Biochemist: Exposed aromatic rings flanked by charged loops pose a chemical problem: a binder must cover the rings without stranding the charges. That is the surface offered by our target, a CSD domain-containing protein from Rhodospirillales.

The target sequence, possibly a single domain, is: MSDYQGDGGDVREVRGKIKWFRADKGYGFVTPADGSSDVFLHISALKDAGLQDAPEGSSIHCEVGQGRKGIQVLRIISLDTSTATARPPRRPSMPPRMSDH

The starting nanobody is: QVQLVESGGGLVQAGGSLRLSCAASGNLFDVYTMGWYRQTPGSQRELVATILASEGNFAGNTNYVDSVKGRFTISGDNAKNTVYLQMSSLKPEDTAVYYCNLGDLGSLVSDEYEYWGQGTQVTVSS

This is the structural model for those sequences.
């Protein structure tokens, strides 16, 4: 029963869903299932796990904690793409600015 | 090239409050963190608080070391590219040099994507 976090105890396991990931920019976000704030996901964590992409809606189990630049995914334990949502075709890199129906 | 200018440190009695400010200028990134680390002599720098900035706005996604949760609040002013650390209920253990940090989240290449302020002393007397 002693889960006291006296030093460096800021790593936690998170289960959630890929909110979105831009492989062309090399980053995206995870929405934790517990309703906590979205977590930054850098492509380096994907590459360390042998992955190239993280499709929106995929289920992710990961370690989250203090990286060099703040809170982020430190390590991907698993990524299940069978829950990914159908991805709409990507628009050009210039998103619409005047009308978004 | 990014420059960080810190202010707001000083001497305060235990239980008191201070607000630190850090203004960023230069060529900012698409996605980055800003925040505060602190250091006492002979120790490594400890993260205190960070906030995410995306597309020119501070978007939340705040993080705090456990020892300051509920007492410190990080926030940002988009128009000034400035982050603030509101420190309340200060304790002697909060005494340290506080450094502003900006880190480019889109790069893995080198330390040149990470920038530090000059440091400001916070001293909490008992």
């Amino acid at each position: 029963m002693s889960d006291y976090q006296g030093d460096g105890g800021d790593v936690r396991e998170v289960r959630g869903k890929i909110k979105w990931f831009r492989a062309d920019k090399g980053y995206g976000f995870v929405t934790p299932a517990d309703g906590s704030s979205d977590v930054f996901l850098h492509i380096s964590a994907l590459k360390d796990a042998g992955l190239q992409d993280a499709p929106e809606g995929s289920s992710i189990h990961c370690e989250v904690g203090q990286g060099r630049k703040g809170i982020q995914v430190l390590r991907i334990i698993s990524l299940d793409t069978s829950t990914a949502t159908a991805r709409p075709p990507r628009r050009p890199s210039m998103p619409p600015r005047m009308s978004d129906h | 090239q990014v420059q960080l200018v810190e202010s707001g440190g000083g001497l305060v009695q235990a239980g008191g409050s201070l607000r630190l400010s850090c203004a960023a200028s230069g060529n900012l990134f698409d996605v980055y963190t800003m925040g505060w680390y602190r250091q006492t002599p002979g120790s490594q720098r400890e993260l205190v608080a960070t906030i995410l900035a995306s597309e020119g706005n501070f978007a939340g996604n705040t993080n705090y070391v456990d020892s300051v949760k509920g007492r410190f609040t990080i926030s940002g002013d988009n128009a000034k590219n400035t982050v603030y650390l509101q420190m309340s209920s200060l304790k002697p253990e909060d005494t340290a040099v506080y450094y502003c940090n900006l880190g480019d989240l889109g790069s893995l290449v080198s330390d040149e994507y990470e920038y530090w302020g000059q440091g400001t002393q916070v001293t909490v007397s008992s």

What kind of evidence do we have?

Structural biologist: All structures and effects on binding here are computed by a model, not measured at the bench. Numbering runs sequentially along each chain, without an antibody scheme. Substitutions are always in the binder, and each mutant is compared with the running best, initially the starting design.

Biochemist: What does L105S/S107Q do in CDR3?

Structural biologist: The starting design has no reliable pose, so I can't assign contacts to either original residue. Predicted binding is reduced. The mutant's placement is also uncertain, leaving the loss unexplained.

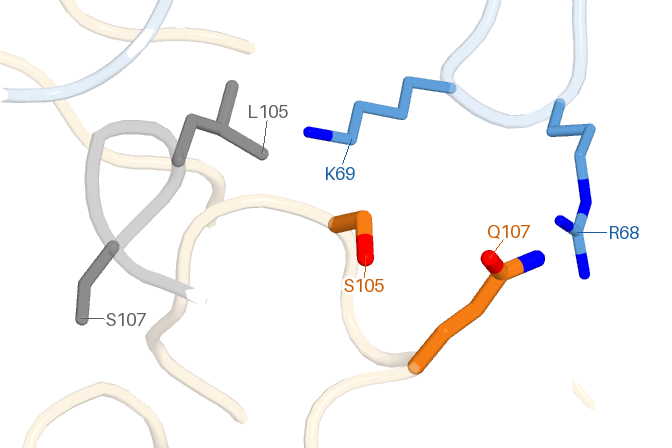
L105S/S107Q near target R68 and K69, with the old binder overlaid on the new pose, old side chains in gray, new ones in orange and target residues in blue. Each close-up shows one of several predicted models, with close polar atoms joined by dashes; the text counts only contacts that most of the models share.

Biochemist: And L105Y/S107T, at the same positions?

Structural biologist: Again the original partners are unknown. The pair is predicted to be deleterious, and no dependable pose emerges with the aromatic ring and branched alcohol.

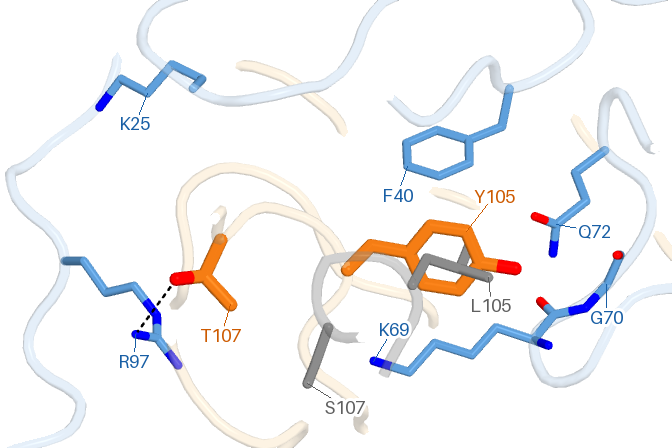
L105Y/S107T near target F40, K69 and Q72.

Biochemist: G103S/L108S puts two serines into CDR3. What follows?

Structural biologist: Neither the glycine nor the leucine has an established contact. Predicted binding is essentially unchanged and the pose stays unresolved, so the starting design remains the running best.

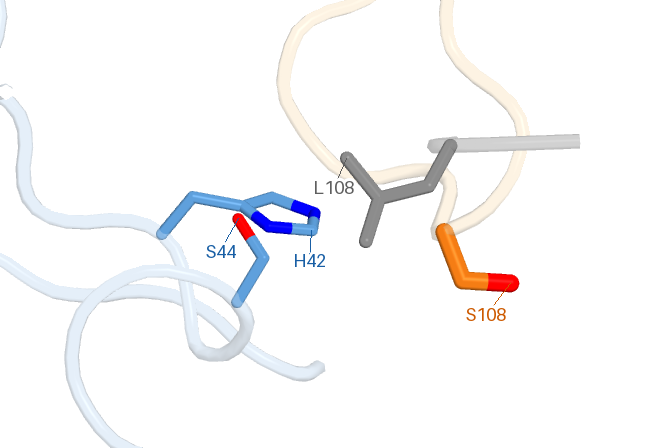
L108S near target H42 and S44.

Biochemist: How about L52A/Y113S, shrinking one side chain in CDR2 and one in CDR3?

Structural biologist: I can't say what L52 or Y113 touches. Predicted affinity is lower, with no trustworthy geometry to show why.

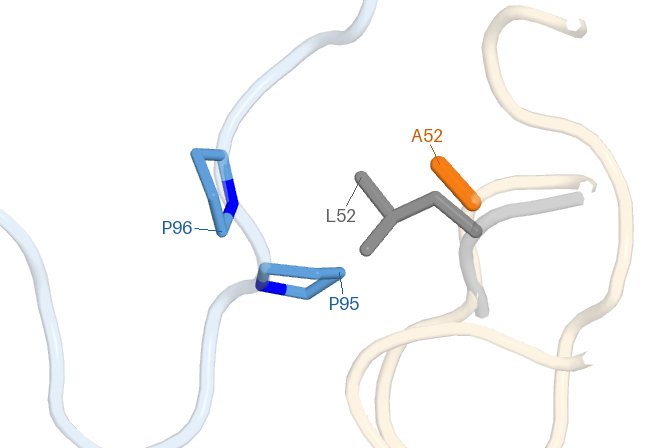
L52A near target P95 and P96, with the old binder overlaid on the new pose.

Biochemist: Then D30Y/S107Y, adding tyrosines to CDR1 and CDR3?

Structural biologist: The aspartate and serine have no defined partners. This is a predicted loss. Tyrosines can stack on exposed rings, but the model finds no convincing placement here.

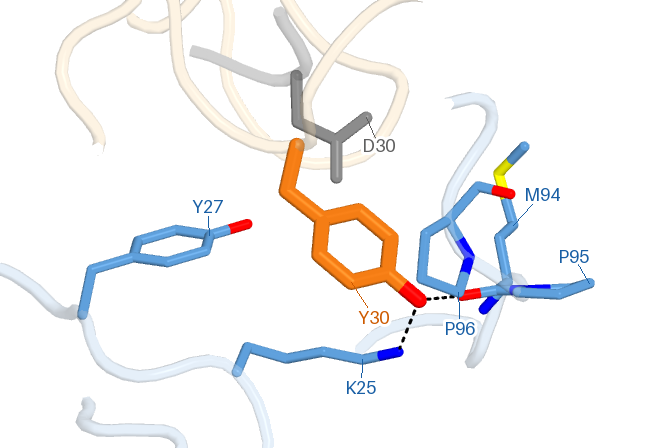
D30Y near target K25 and Y27.

Biochemist: What about L52M/E55G in CDR2?

Structural biologist: The contacts of L52 and E55 are undetermined. Together the substitutions are predicted to weaken binding, and the docking stays too uncertain to supply a reason.

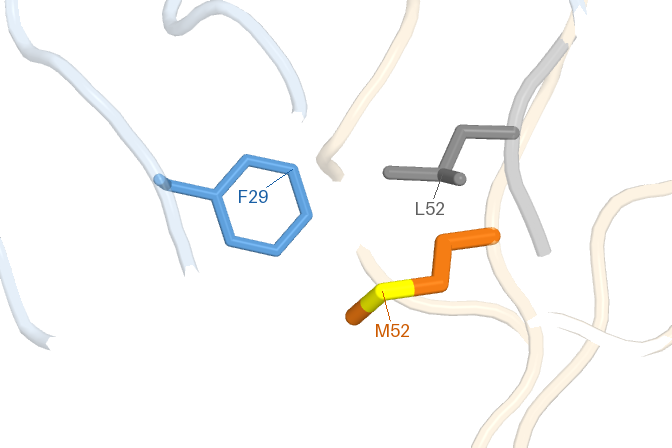
L52M near target F29.

Biochemist: D30G/L108F/D111G removes two acids and adds a ring. How does it fare?

Structural biologist: None of the three original residues can be placed against the target. Predicted binding is reduced, again without an interpretable interface.

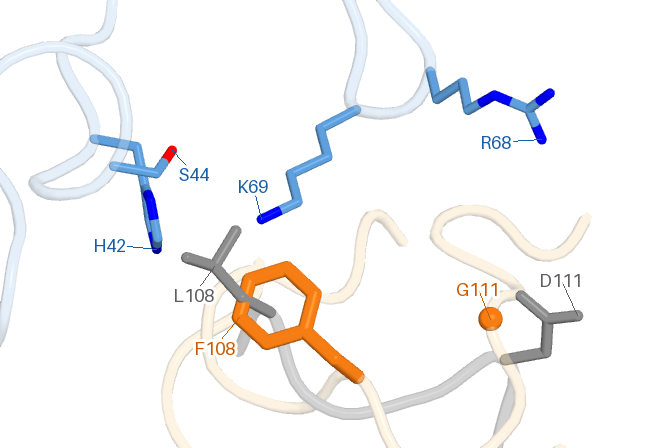
L108F/D111G near target H42, S44, R68 and K69.

Biochemist: And L52N/V109G, across CDR2 and CDR3?

Structural biologist: Both hydrophobic residues lack known partners. The pair is predicted to be beneficial and becomes the running best, now with a credible pose. N52 hydrogen-bonds to the backbone of target I71, while G109 makes no persistent contact. An amide can pair with an exposed strand backbone as leucine, alanine and methionine side chains cannot, which may fix the binder's position. Glycine might also let CDR3 bend, and their contributions aren't separated.

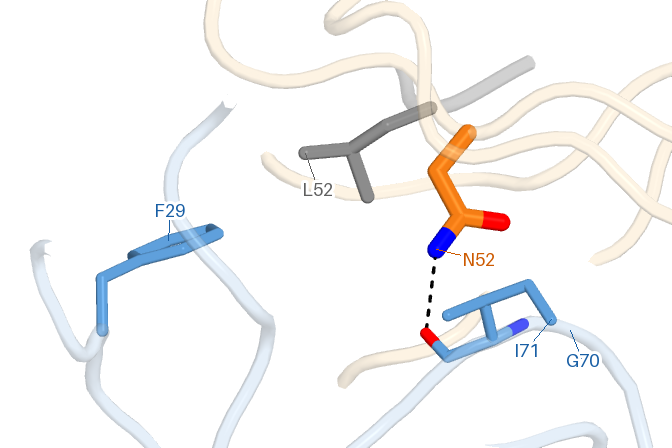
L52N near target F29, G70 and I71.

Biochemist: On that background, what does D104R/L105S do?

Structural biologist: In CDR3, the backbone of D104 hydrogen-bonds to target K69, and L105 rests against target F40 and K69. Predicted affinity is much lower, and the pose becomes unreliable. Serine probably covers the ring poorly, while arginine may repel the lysine.

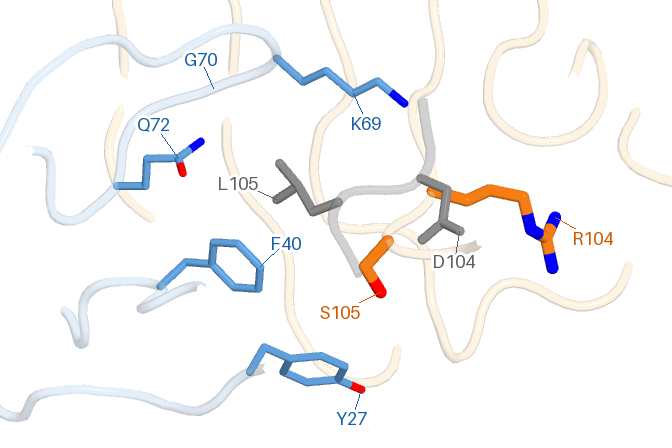
D104R/L105S overlaid on the earlier pose, near target F40 and K69.

Biochemist: What of T50I/L105Y?

Structural biologist: T50, in CDR2, only grazes target Q66, while L105 lies against target F40 and K69. The result is a large predicted loss, with no secure pose. Tyrosine may fit the leucine's space badly, although the isoleucine could equally be responsible.

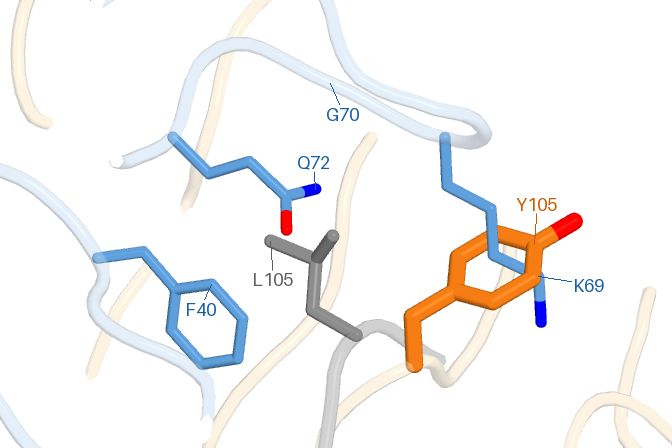
L105Y overlaid on the earlier pose, near target F40, K69 and Q72.

Biochemist: Now T33E/S54Q, in CDR1 and CDR2?

Structural biologist: T33 packs against target K69 and hydrogen-bonds to its backbone, and S54 sits against target F29. The pair is predicted to be strongly deleterious, leaving no dependable placement. Glutamate beside lysine sounds attractive, but both new side chains are longer and may crowd sites that suit compact ones.

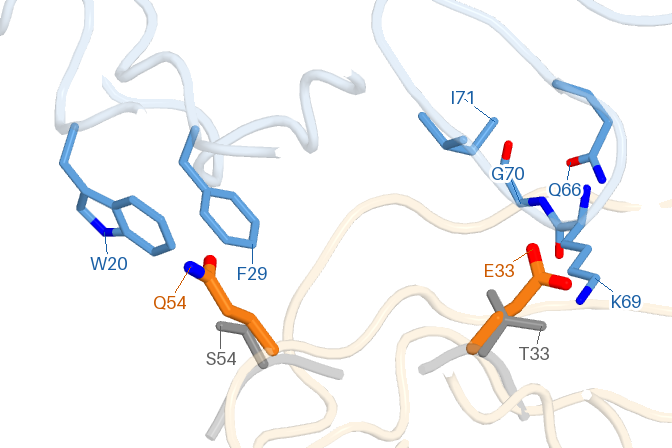
T33E/S54Q overlaid on the earlier pose, near target F29 and K69.

Biochemist: How does A59I/G106R/S110A compare?

Structural biologist: The backbone of A59, in CDR2, hydrogen-bonds to target S37. In CDR3, G106 brushes target K25, Y27 and F40, and S110 has no lasting contact. Predicted binding is sharply reduced, and the pose is no longer well defined. Arginine near target K25 could be repulsive, but three simultaneous substitutions obscure the cause.

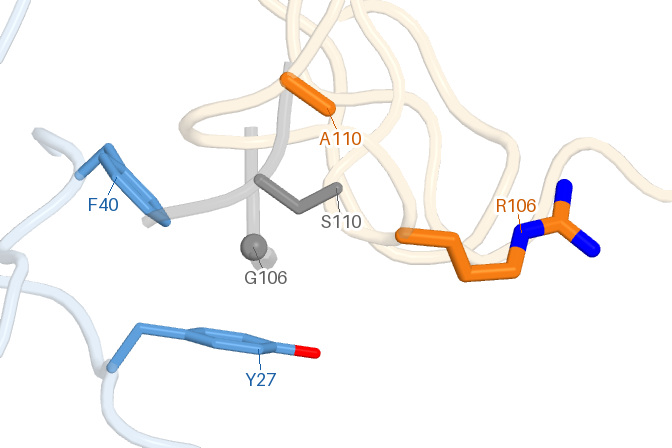
G106R/S110A overlaid on the earlier pose, near target Y27 and F40.

Biochemist: And S54V/G106L/D111T?

Structural biologist: S54 contacts target F29, G106 skims target K25, Y27 and F40, and D111 lightly touches target K69. This is a predicted gain, so all three join the running best. V54 keeps the contact with target F29, and T111 grazes target R68. L106 packs against target Y27 and F40, with a backbone hydrogen bond to target H42.

Elsewhere, binder L108 now meets target H42 and the backbone of binder S107 bonds to target K69, though binder D30 loses its salt bridge to target K25. Better nonpolar coverage of the rings is the likely benefit, but no substitution earns the credit alone.

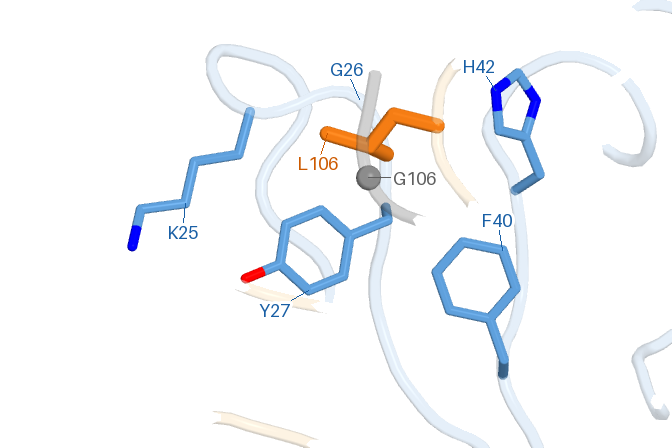
G106L near target Y27, F40 and H42.

Biochemist: What happens with L106S/E114D?

Structural biologist: L106 has those ring contacts and its backbone bond, while E114, also in CDR3, barely reaches target R68 and K69. The pair is predicted to weaken binding greatly, and no reliable pose remains. Serine would leave the rings largely uncovered, a plausible cause, though it isn't tested alone.

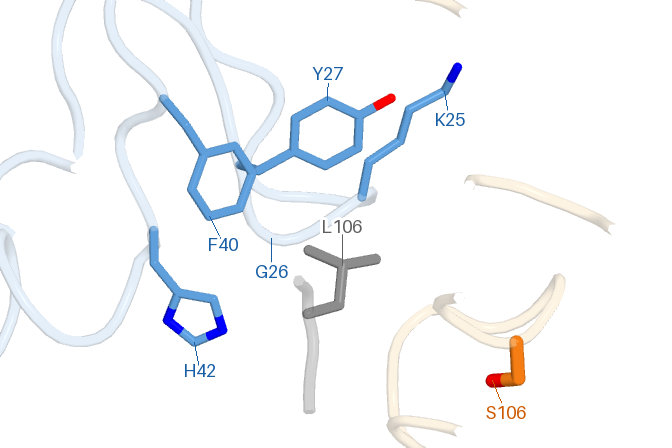
L106S overlaid on the earlier pose, near target Y27, F40 and H42.

Biochemist: And Y113D/E114D?

Structural biologist: Y113 makes only glancing contact with target K69, as E114 does with target R68 and K69. Predicted affinity is much higher, making this the running best. D114 packs against target K69 and forms a salt bridge with it, while D113 has no stable partner. Binder S107 gains a side-chain hydrogen bond to that lysine, as the backbone bonds to it from binder D104, S107 and S110 disappear.

The shorter acid may meet the lysine more neatly, and extra negative charge should suit this basic loop. Since E114D appears in both this mutant and the previous one, L106S looks the likelier cause of that predicted loss.

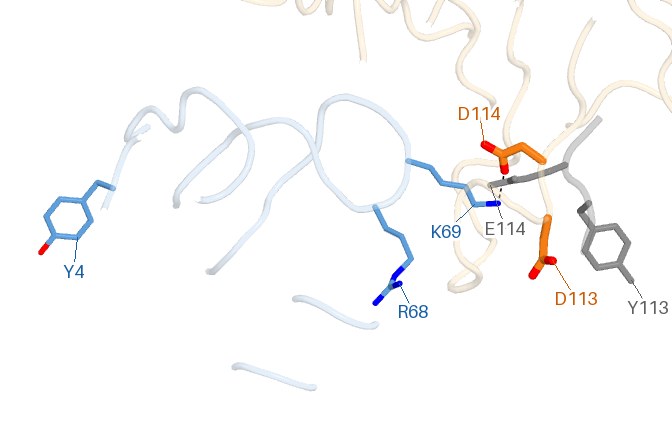
Y113D/E114D near target R68 and K69.

Biochemist: What does L105P/G109V do to CDR3?

Structural biologist: L105 leans on target F40, and G109 just brushes target R68 and K69. Predicted binding is greatly reduced, with the placement uncertain again. Proline restricts the backbone and restoring valine removes glycine's freedom, so either might disturb the loop's shape.

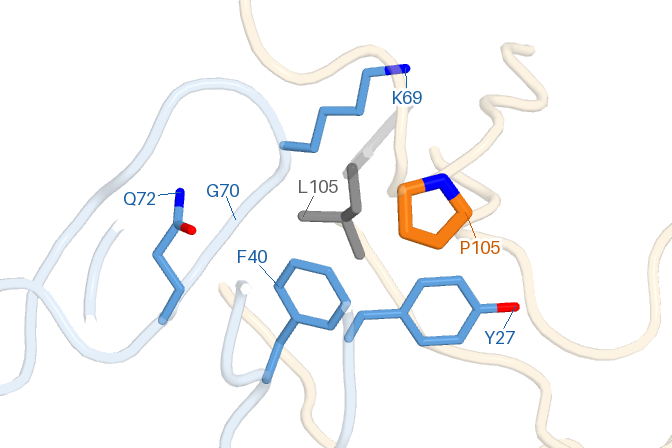
L105P near target Y27, F40 and K69.

Biochemist: And T33H/N52I/S107Q, touching all three CDRs?

Structural biologist: T33 packs against target K69 and G70, and N52 bonds to the backbone of target I71. S107 both packs against and hydrogen-bonds to target K69. The combination is predicted to be highly deleterious, and the pose shifts. H33 still contacts target K69, but Q107 scarcely does, and I52 lies against target F29 without the backbone bond.

Binder D30 and E55 gain salt bridges to target K25, and binder N61 moves its packing from target I71 to D38. Binder D114 stops packing against target K69, and the binder's own K69 loses a salt bridge to target D10. The new contacts apparently can't replace the precise polar ones, though the blame is shared among untested possibilities.

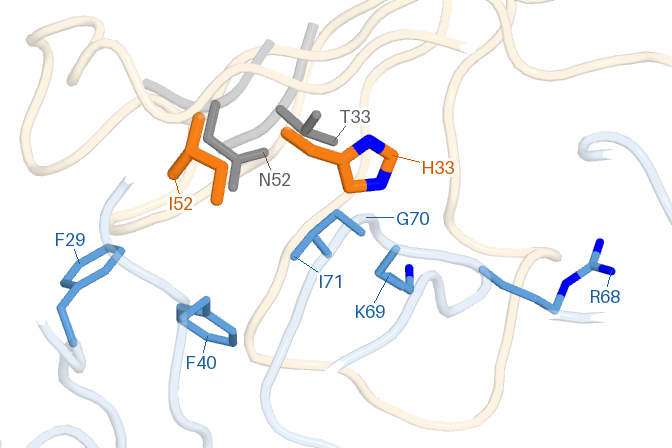
T33H/N52I near target F29, K69, G70 and I71.

Biochemist: Which design is best overall?

Structural biologist: The one carrying L52N/S54V/G106L/V109G/D111T/Y113D/E114D. Its predicted binding is greatly improved over the start, and its interface is modelled with confidence.

Its sequence is: QVQLVESGGGLVQAGGSLRLSCAASGNLFDVYTMGWYRQTPGSQRELVATINAVEGNFAGNTNYVDSVKGRFTISGDNAKNTVYLQMSSLKPEDTAVYYCNLGDLLSLGSTEDDYWGQGTQVTVSS

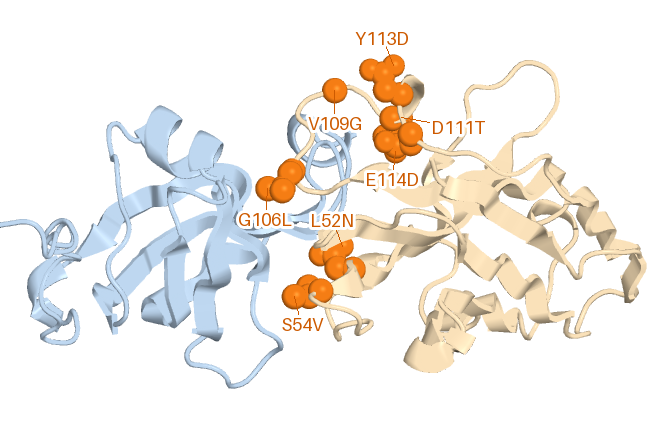
The whole final complex, with the target pale blue, the binder pale orange and side chains that differ from the start as orange spheres.

Biochemist: So what does this target want from a binder?

Structural biologist: The predictions favor aliphatic side chains over its rings: binder V31 and L106 on target Y27 and F40, L105 on target F40, V54 on target F29, and L108 on target H42. They also favor an amide at binder position 52 for the backbone of target I71, and compact partners around target K69, namely binder T33, S107 and the acidic D114. Glycine at binder position 109 may help shape the loop.

The framework contributes too. Binder L47 and N63 meet target Q66, binder N61 and N63 pack against target I71, and binder K69 pairs with target D10, although binder D66 sits close to that like charge.

The predictions disfavor mutants with serine, tyrosine or proline at binder position 105, serine or arginine at 106, a nonpolar replacement for N52, or larger residues at 33 and 107. Every substitution comes with others, so these preferences are inferences from combinations.